User: An arginine on a helix of the target, VP5, is held by two backbone hydrogen bonds from an antibody's light chain and a phenylalanine from its heavy chain. What else makes up this site?

Target: MKNIYAIRDLKTNYGNPVCDINDDAAKRGFMMAVEYGQNELSKMPQDFELVKIGTFDEDTGEIVPCVMEIIITGFECLRLISREENSNAEK

Starting antibody: VH: QVQLVQSGSELKKPGASVKVSCKASGYTFTKFDIHWVRQAPGQGLEWMGWIDTDDDKPTYADDFKGRFVFSLDTSVSTAYLQISSLKAEDTAVYYCARSRAGSFSLSYWGQGTLVTVSS VL: DIVMTQSPLSLPVTPGEPASISCKSSQSVYSPFSGKNYLAWYLQKPGQSPQLLIYWASNRASGVPDRFSGSGSGTDFTLKISRVEAEDVGVYYCKQDRSFSAFGQGTKLEIK

Predicted starting complex, target first:
Amino acid sequence: MKNIYAIRDLKTNYGNPVCDINDDAAKRGFMMAVEYGQNELSKMPQDFELVKIGTFDEDTGEIVPCVMEIIITGFECLRLISREENSNAEK
Amino acid sequence: QVQLVQSGSELKKPGASVKVSCKASGYTFTKFDIHWVRQAPGQGLEWMGWIDTDDDKPTYADDFKGRFVFSLDTSVSTAYLQISSLKAEDTAVYYCARSRAGSFSLSYWGQGTLVTVSS
Amino acid sequence: DIVMTQSPLSLPVTPGEPASISCKSSQSVYSPFSGKNYLAWYLQKPGQSPQLLIYWASNRASGVPDRFSGSGSGTDFTLKISRVEAEDVGVYYCKQDRSFSAFGQGTKLEIK
Repeated sequence: MKNIYAIRDLKTNYGNPVCDINDDAAKRGFMMAVEYGQNELSKMPQDFELVKIGTFDEDTGEIVPCVMEIIITGFECLRLISREENSNAEK
Repeated sequence: QVQLVQSGSELKKPGASVKVSCKASGYTFTKFDIHWVRQAPGQGLEWMGWIDTDDDKPTYADDFKGRFVFSLDTSVSTAYLQISSLKAEDTAVYYCARSRAGSFSLSYWGQGTLVTVSS
Repeated sequence: DIVMTQSPLSLPVTPGEPASISCKSSQSVYSPFSGKNYLAWYLQKPGQSPQLLIYWASNRASGVPDRFSGSGSGTDFTLKISRVEAEDVGVYYCKQDRSFSAFGQGTKLEIK
């Protein structure tokens, strides 16, 4: 059983749905895409959010929608991504 | 310069409690997360979990749910590991380590705190 | 839970010779959102805290010599040291960061 996520563009529509193993993994993947990507998501994260939209049963192929749940916003990712004033060692 | 300085070694009896501190300096404490890692004598590294320094929310690996508690005092840039009802098998070096938000890569480590539990 | 298995567990090496350490995960560590493999390598030298060598399978951490290289994707990963030096002695751990986190059991590199 996997969860189904999408990246919602607040100014247009939803991106393609993607399965991931849990909310933590999807959240961390989204945050890393914001920080290190080279696309509109990374350049304008405030316009995007990661949402959970359902589940996928790998054994049966059944998709079950859920009430949409915001996992994290691009704005929150920006707030959490650190500026490196005194710590460049992680590069 | 980023530093994580841990409290000194502890000698405890079974059933007691211990609180290990990890004081951070050289960076904005709430912008990075703290992980705890255990190493029993002669053994490998065990990831115990992490605490989100922005919202104080701990997350524990399954084997560490129960007697292990992560906490923070952000006013002094310090993370804590508390172990209650100590057992002999809790004898280990306990490390704190820092990661960036969203990343669990552990770039900076404390020096470790030896906790010895014996009668 | 993602289980990490390292091989070999003990690796005696002559100085100047190459070394290779394998790490296999029970499940893929690849993130479809970030496009990264969440696999890191750490070295713990005798009497020291662990230090990060490699992140995202193949990226060297700051200050790590270029004789260290990581490769692999999905479930199969390799750390290579092109020419082992005396200072490389210690225990090497892989660590997955895909589903929470977990270390491999470690590979002890010894000079022989």

Reply: Besides that arginine, Arg28, the target offers Met32 and a largely hydrophobic patch that holds light Phe33. Target Asp20, Glu35, Arg79 and Glu90 form salt bridges with the antibody. Numbering is sequential along each chain. Every structure and effect here comes from prediction, with nothing measured. Each step is compared with the reference, the best design so far.

User: Heavy Ser107, in CDR-H3, rests against target Glu90. Does S107D improve binding, or is it a liability?

Reply: It's a predicted liability. Asp107 has no steady contact, and light Pro32 loses target Asp20. The new carboxylate probably repels Glu90.

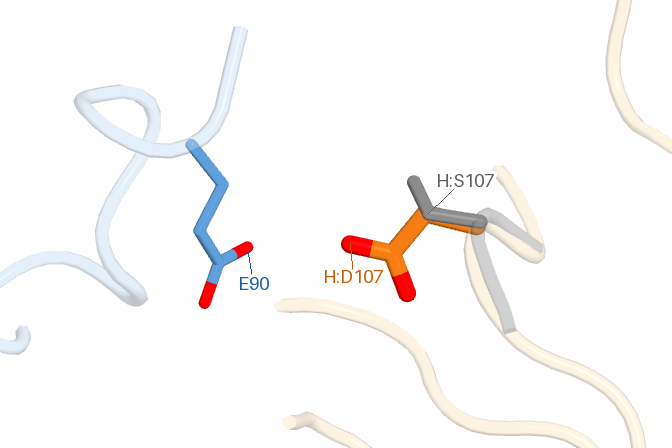
Heavy S107D near target Glu90, with the old side chain gray, the new one orange and the target blue. Throughout, dashed lines are the polar contacts of just the one model drawn; only those that persist from model to model count as bonds in the text.

User: Light Gly35, in CDR-L1, has no steady target contact. G35K: keep or toss?

Reply: Keep; predicted binding improves, and this becomes the reference. Lys35 makes no steady contact either, so contacts don't explain the gain.

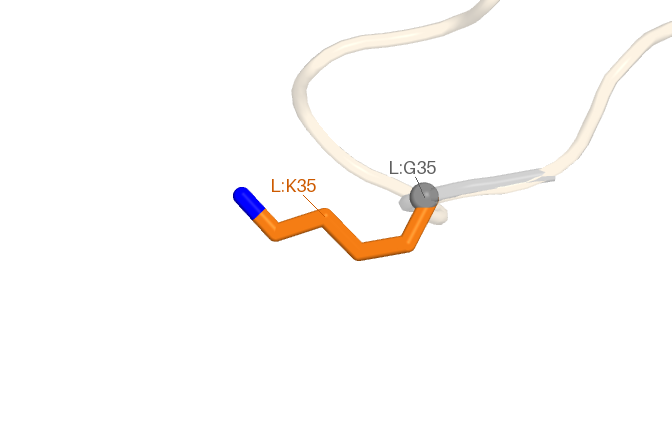
Light G35K, with no target residue close enough to draw.

User: Light Phe100, in CDR-L3, lies against target Asp24. With F100W, would binding get stronger?

Reply: No, it is predicted to stay about the same, so Phe stays. Tryptophan meets the same Asp24, and its larger ring apparently adds nothing.

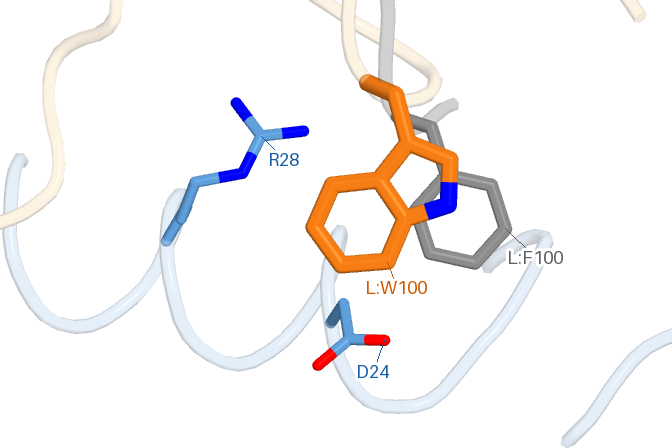
Light F100W with target Asp24 and Arg28.

User: Heavy Ser105, in CDR-H3, makes no lasting contact. Should S105R be considered a gain-of-binding variant?

Reply: No, it is modelled as neutral and left out. Arg105 only grazes target Tyr36, while light Tyr55 loses target Lys91. The added charge seems to find no partner.

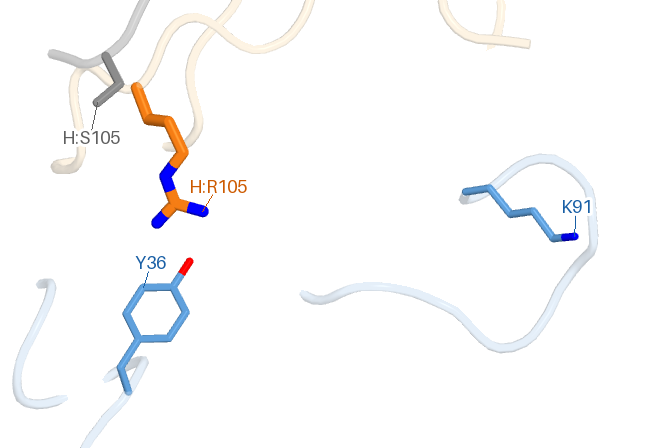
Heavy S105R with target Tyr36 and Lys91.

User: Light Ser34, in CDR-L1, sits against target Gly29 and Met32. Does S34T help or hurt?

Reply: It hurts badly in the prediction, and Ser stays. No reliable pose emerges, so the cause is uncertain, but a branched side chain may not fit so close to the helix.

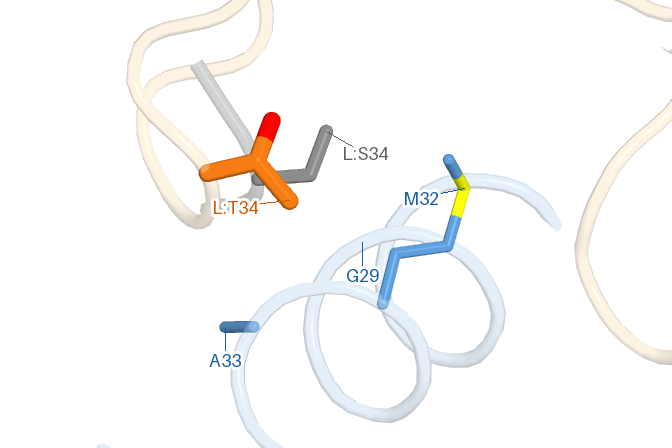
Light S34T with target Gly29, Met32 and Ala33.

User: Back to heavy Ser107, against target Glu90. S107Y: keep or toss?

Reply: Keep; computed binding improves, and it joins light G35K in the reference. Tyr107 lies against target Glu90 and Lys91. Heavy Arg98 and Tyr108 also engage Lys91, which light Tyr55 releases, and heavy Arg100 shifts from target Glu90 to Ala89. The ring probably gives the target's tail a broad surface without aspartate's charge.

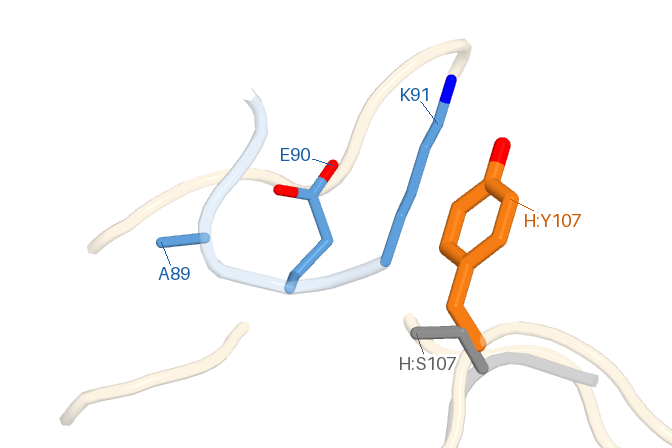
Heavy S107Y with target Ala89, Glu90 and Lys91.

User: Heavy Phe32, in CDR-H1, leans on target Ser82. Would F32Q strengthen binding?

Reply: No, it is predicted to weaken sharply, so Phe stays. Gln32 merely brushes target Glu85. Hydrogen bonds from heavy Thr28 to Glu85 and from the heavy Lys31 backbone to Ser82 vanish, outweighing new light-chain contacts, it seems. The ring may position this loop.

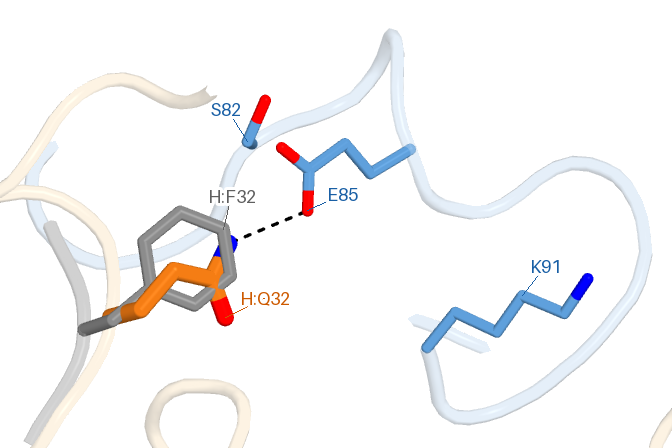
Heavy F32Q with target Ser82, Glu85 and Lys91.

User: Heavy Ser103, in CDR-H3, just reaches target Met32. Is S103F a gain-of-binding variant?

Reply: No, it loses predicted binding and is dropped. Phe103 contacts target Met32, Ala89 and Glu90, but light Phe100 loses target Asp24. The extra bulk may nudge the antibody out of position.

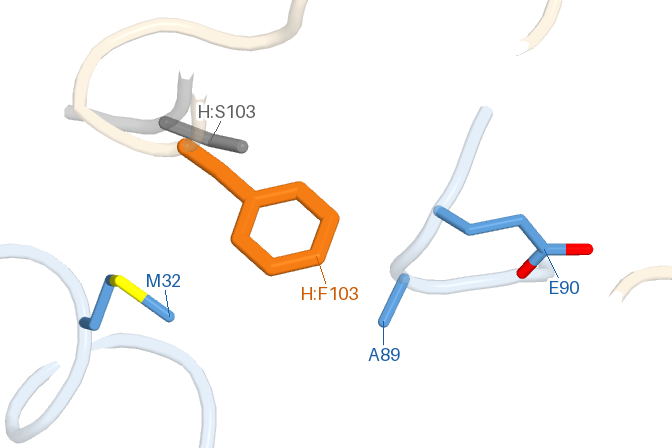
Heavy S103F with target Met32, Ala89 and Glu90.

User: Heavy Phe32 again, on target Ser82. Is F32L an improvement or a liability?

Reply: A large predicted liability, so it is discarded. Leu32 only skims target Glu84, and the same two hydrogen bonds disappear. Hydrophobicity alone apparently cannot replace the flat ring.

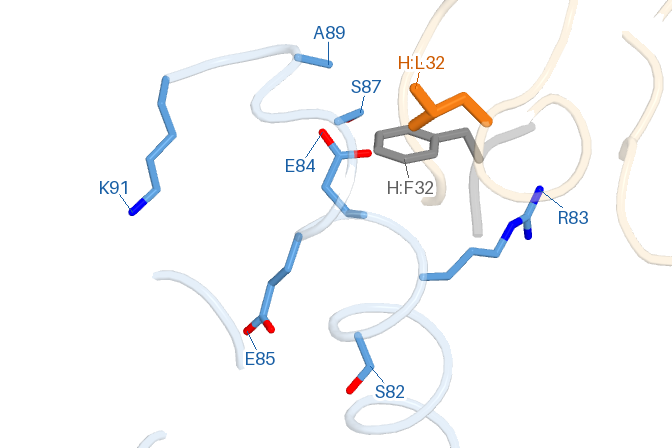
Heavy F32L with target Ser82, Glu84, Glu85 and their neighbors.

User: Light Ser62, in CDR-L2, hydrogen-bonds to target Glu90 through both backbone and side chain. S62A: keep or toss?

Reply: Either; predicted binding hardly moves, and the reference keeps Ser. Ala62 retains the backbone bond, suggesting the hydroxyl is dispensable. Heavy Thr28 also loses its bond to target Glu85.

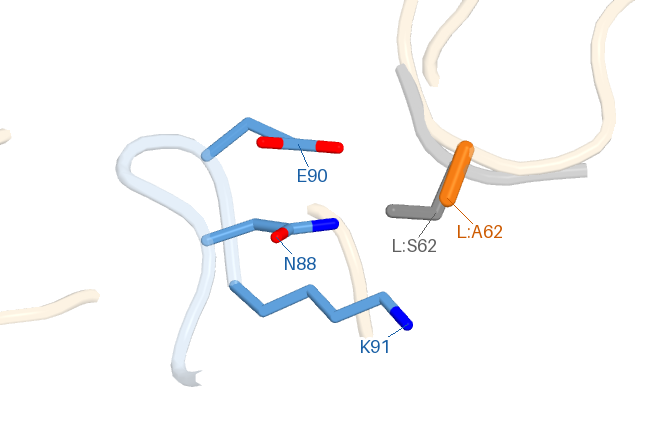
Light S62A with target Asn88, Glu90 and Lys91.

User: Light Phe100 still rests on target Asp24. Would F100Y make binding stronger?

Reply: No, it is expected to weaken, so it is set aside. Tyr100 keeps the Asp24 contact, while the heavy Lys31 backbone loses its bond to target Ser82. Nothing local explains the decline.

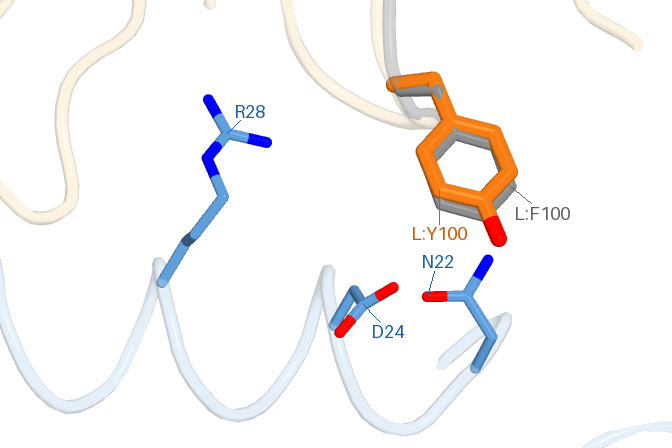
Light F100Y with target Asn22, Asp24 and Arg28.

User: Heavy Thr28, in CDR-H1, hydrogen-bonds to target Glu85. Does T28I count as a gain?

Reply: No, computed binding is about level, and Thr stays. Ile28 has no steady contact, so that bond seems to matter little. Its loss alone is therefore unlikely to explain the heavy Phe32 results.

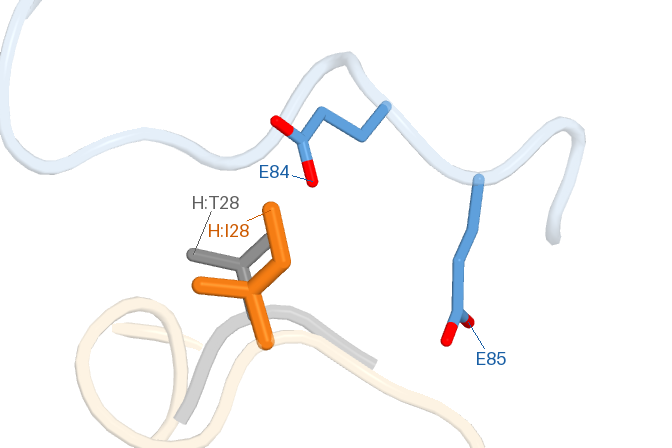
Heavy T28I with target Glu84 and Glu85.

User: What about F32R at heavy Phe32, which contacts target Ser82: improvement or liability?

Reply: A severe liability in the model, so Phe remains. Arg32 bonds to the backbone of target Lys91, but both neighboring CDR-H1 bonds go again, along with the light Ser62 side-chain bond to target Glu90. A new polar contact seemingly cannot make up for the ring.

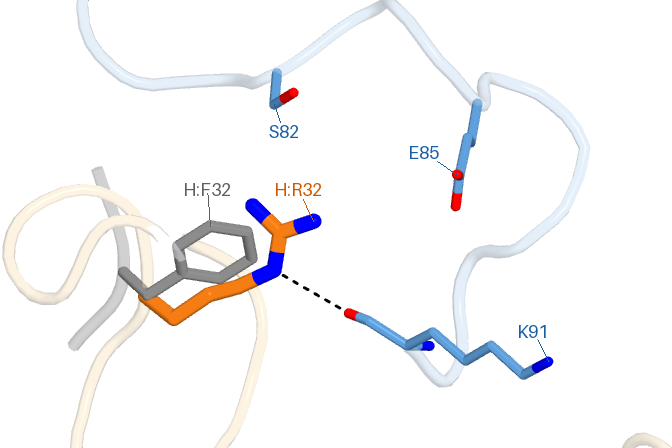
Heavy F32R with target Ser82, Glu85 and Lys91.

User: Heavy Gly102, in CDR-H3, lightly touches target Arg28, Met31 and Met32. G102K: keep or toss?

Reply: Toss; predicted binding is far worse. The model finds no dependable pose, leaving the reason open. Lysine may lack room against the helix, or the loop may need glycine's flexibility.

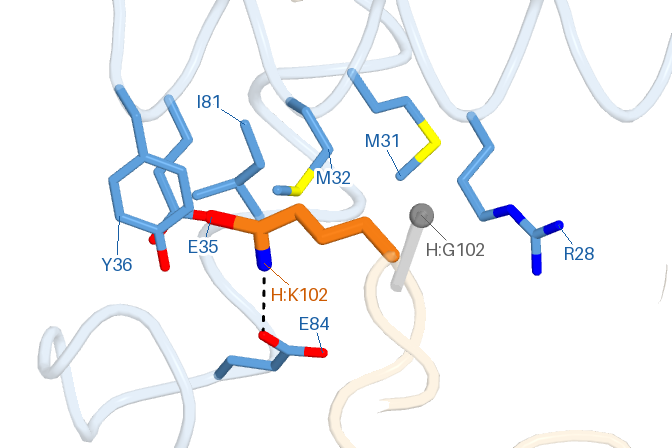
Heavy G102K with target Arg28, Met31, Met32 and surrounding residues.

User: Light Tyr38, in CDR-L1, presses on target Met32. With Y38D, would binding get stronger?

Reply: Yes, it is predicted to, and Y38D enters the reference. Asp38 has no steady contact, light Phe100 leaves target Asp24, and heavy Asp54 comes near the like-charged target Glu76. These changes don't account for the gain. Relief of crowding or distant attraction to target Arg28 is only a guess.

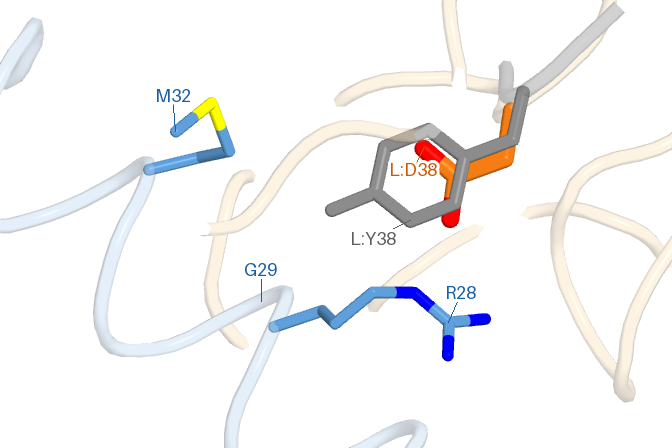
Light Y38D with target Arg28, Gly29 and Met32.

User: Light Phe100 now only grazes target Arg28. Is F100Y a gain in this background?

Reply: No, it is modelled as neutral and not adopted. Tyr100 reaches target Asp24 without benefit. The same substitution was unfavorable earlier, so its effect appears to depend on context.

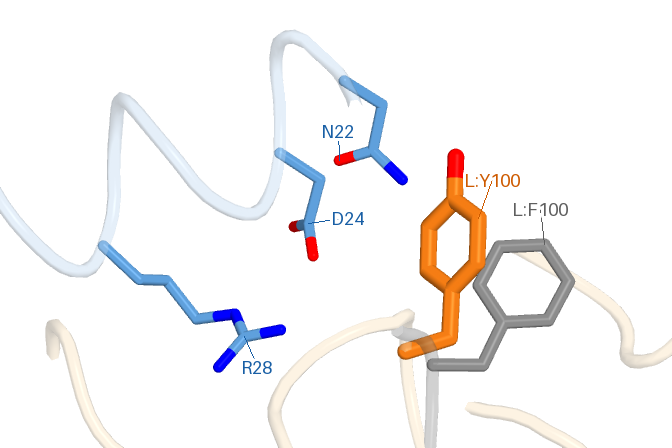
Light F100Y in the Y38D background, with target Asn22, Asp24 and Arg28.

User: And F100I, at that same light Phe100 brushing target Arg28: does it improve binding, or is it a liability?

Reply: Neither; it's predicted to be neutral, and Phe stays. Ile100 brushes Arg28 just as lightly, suggesting this position needs no ring here.

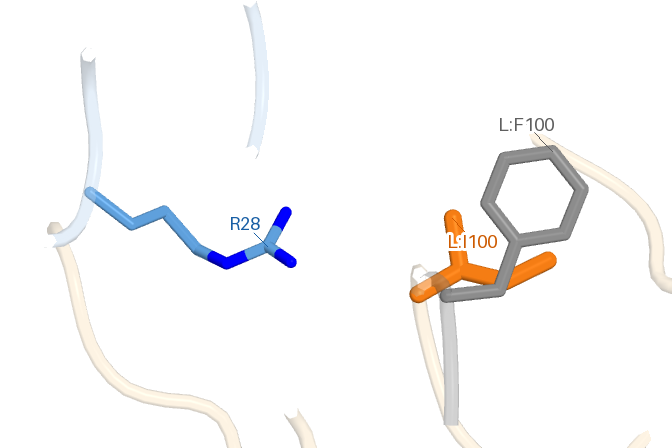
Light F100I with target Arg28.

User: Which design comes out best?

Reply: The one carrying light G35K + heavy S107Y + light Y38D. Its predicted binding is far better than the start's, and its interface is modelled with confidence.

Final antibody: VH: QVQLVQSGSELKKPGASVKVSCKASGYTFTKFDIHWVRQAPGQGLEWMGWIDTDDDKPTYADDFKGRFVFSLDTSVSTAYLQISSLKAEDTAVYYCARSRAGSFSLYYWGQGTLVTVSS VL: DIVMTQSPLSLPVTPGEPASISCKSSQSVYSPFSKKNDLAWYLQKPGQSPQLLIYWASNRASGVPDRFSGSGSGTDFTLKISRVEAEDVGVYYCKQDRSFSAFGQGTKLEIK

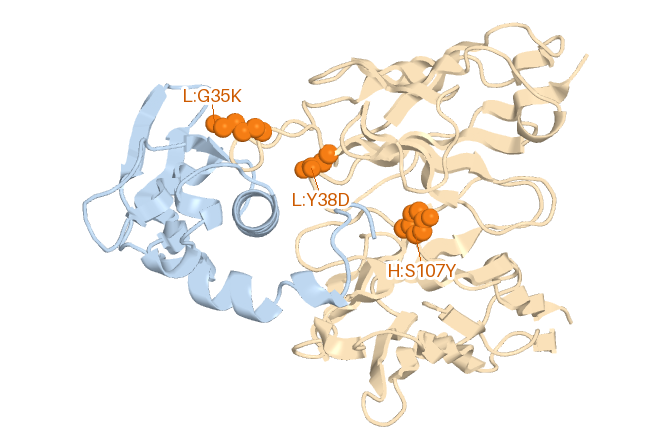
The final complex, with the target pale blue, the antibody pale orange and side chains that differ from the start as orange spheres.

User: So what does this target want from a binder?

Reply: The predictions favor phenylalanine at heavy 32, against target Ser82 and Glu85, and tyrosine at heavy 107, against target Glu90 and Lys91. Facing the helix around target Met32, they favor small residues: heavy Gly102, heavy Ser103 and light Ser34. Light Lys35 and Asp38 are preferred too, though neither makes a steady contact.

Other anchors persist in the models but are untested by substitution. Light Phe33 fills the patch around target Tyr5, Ile7, Val18 and Leu50. Heavy Phe104 and the backbones of light Asp97 and Arg98 hold target Arg28. Salt bridges join light Arg98 to target Asp20, heavy Arg100 to target Glu35, and heavy Asp54 to target Arg79.

Heavy 28, heavy 105, light 62 and mostly light 100 tolerate the changes tried. The predictions argue against an acid at heavy 107, losing the heavy 32 ring, or adding bulk at heavy 102, heavy 103 or light 34, even when that bulk brings new contacts.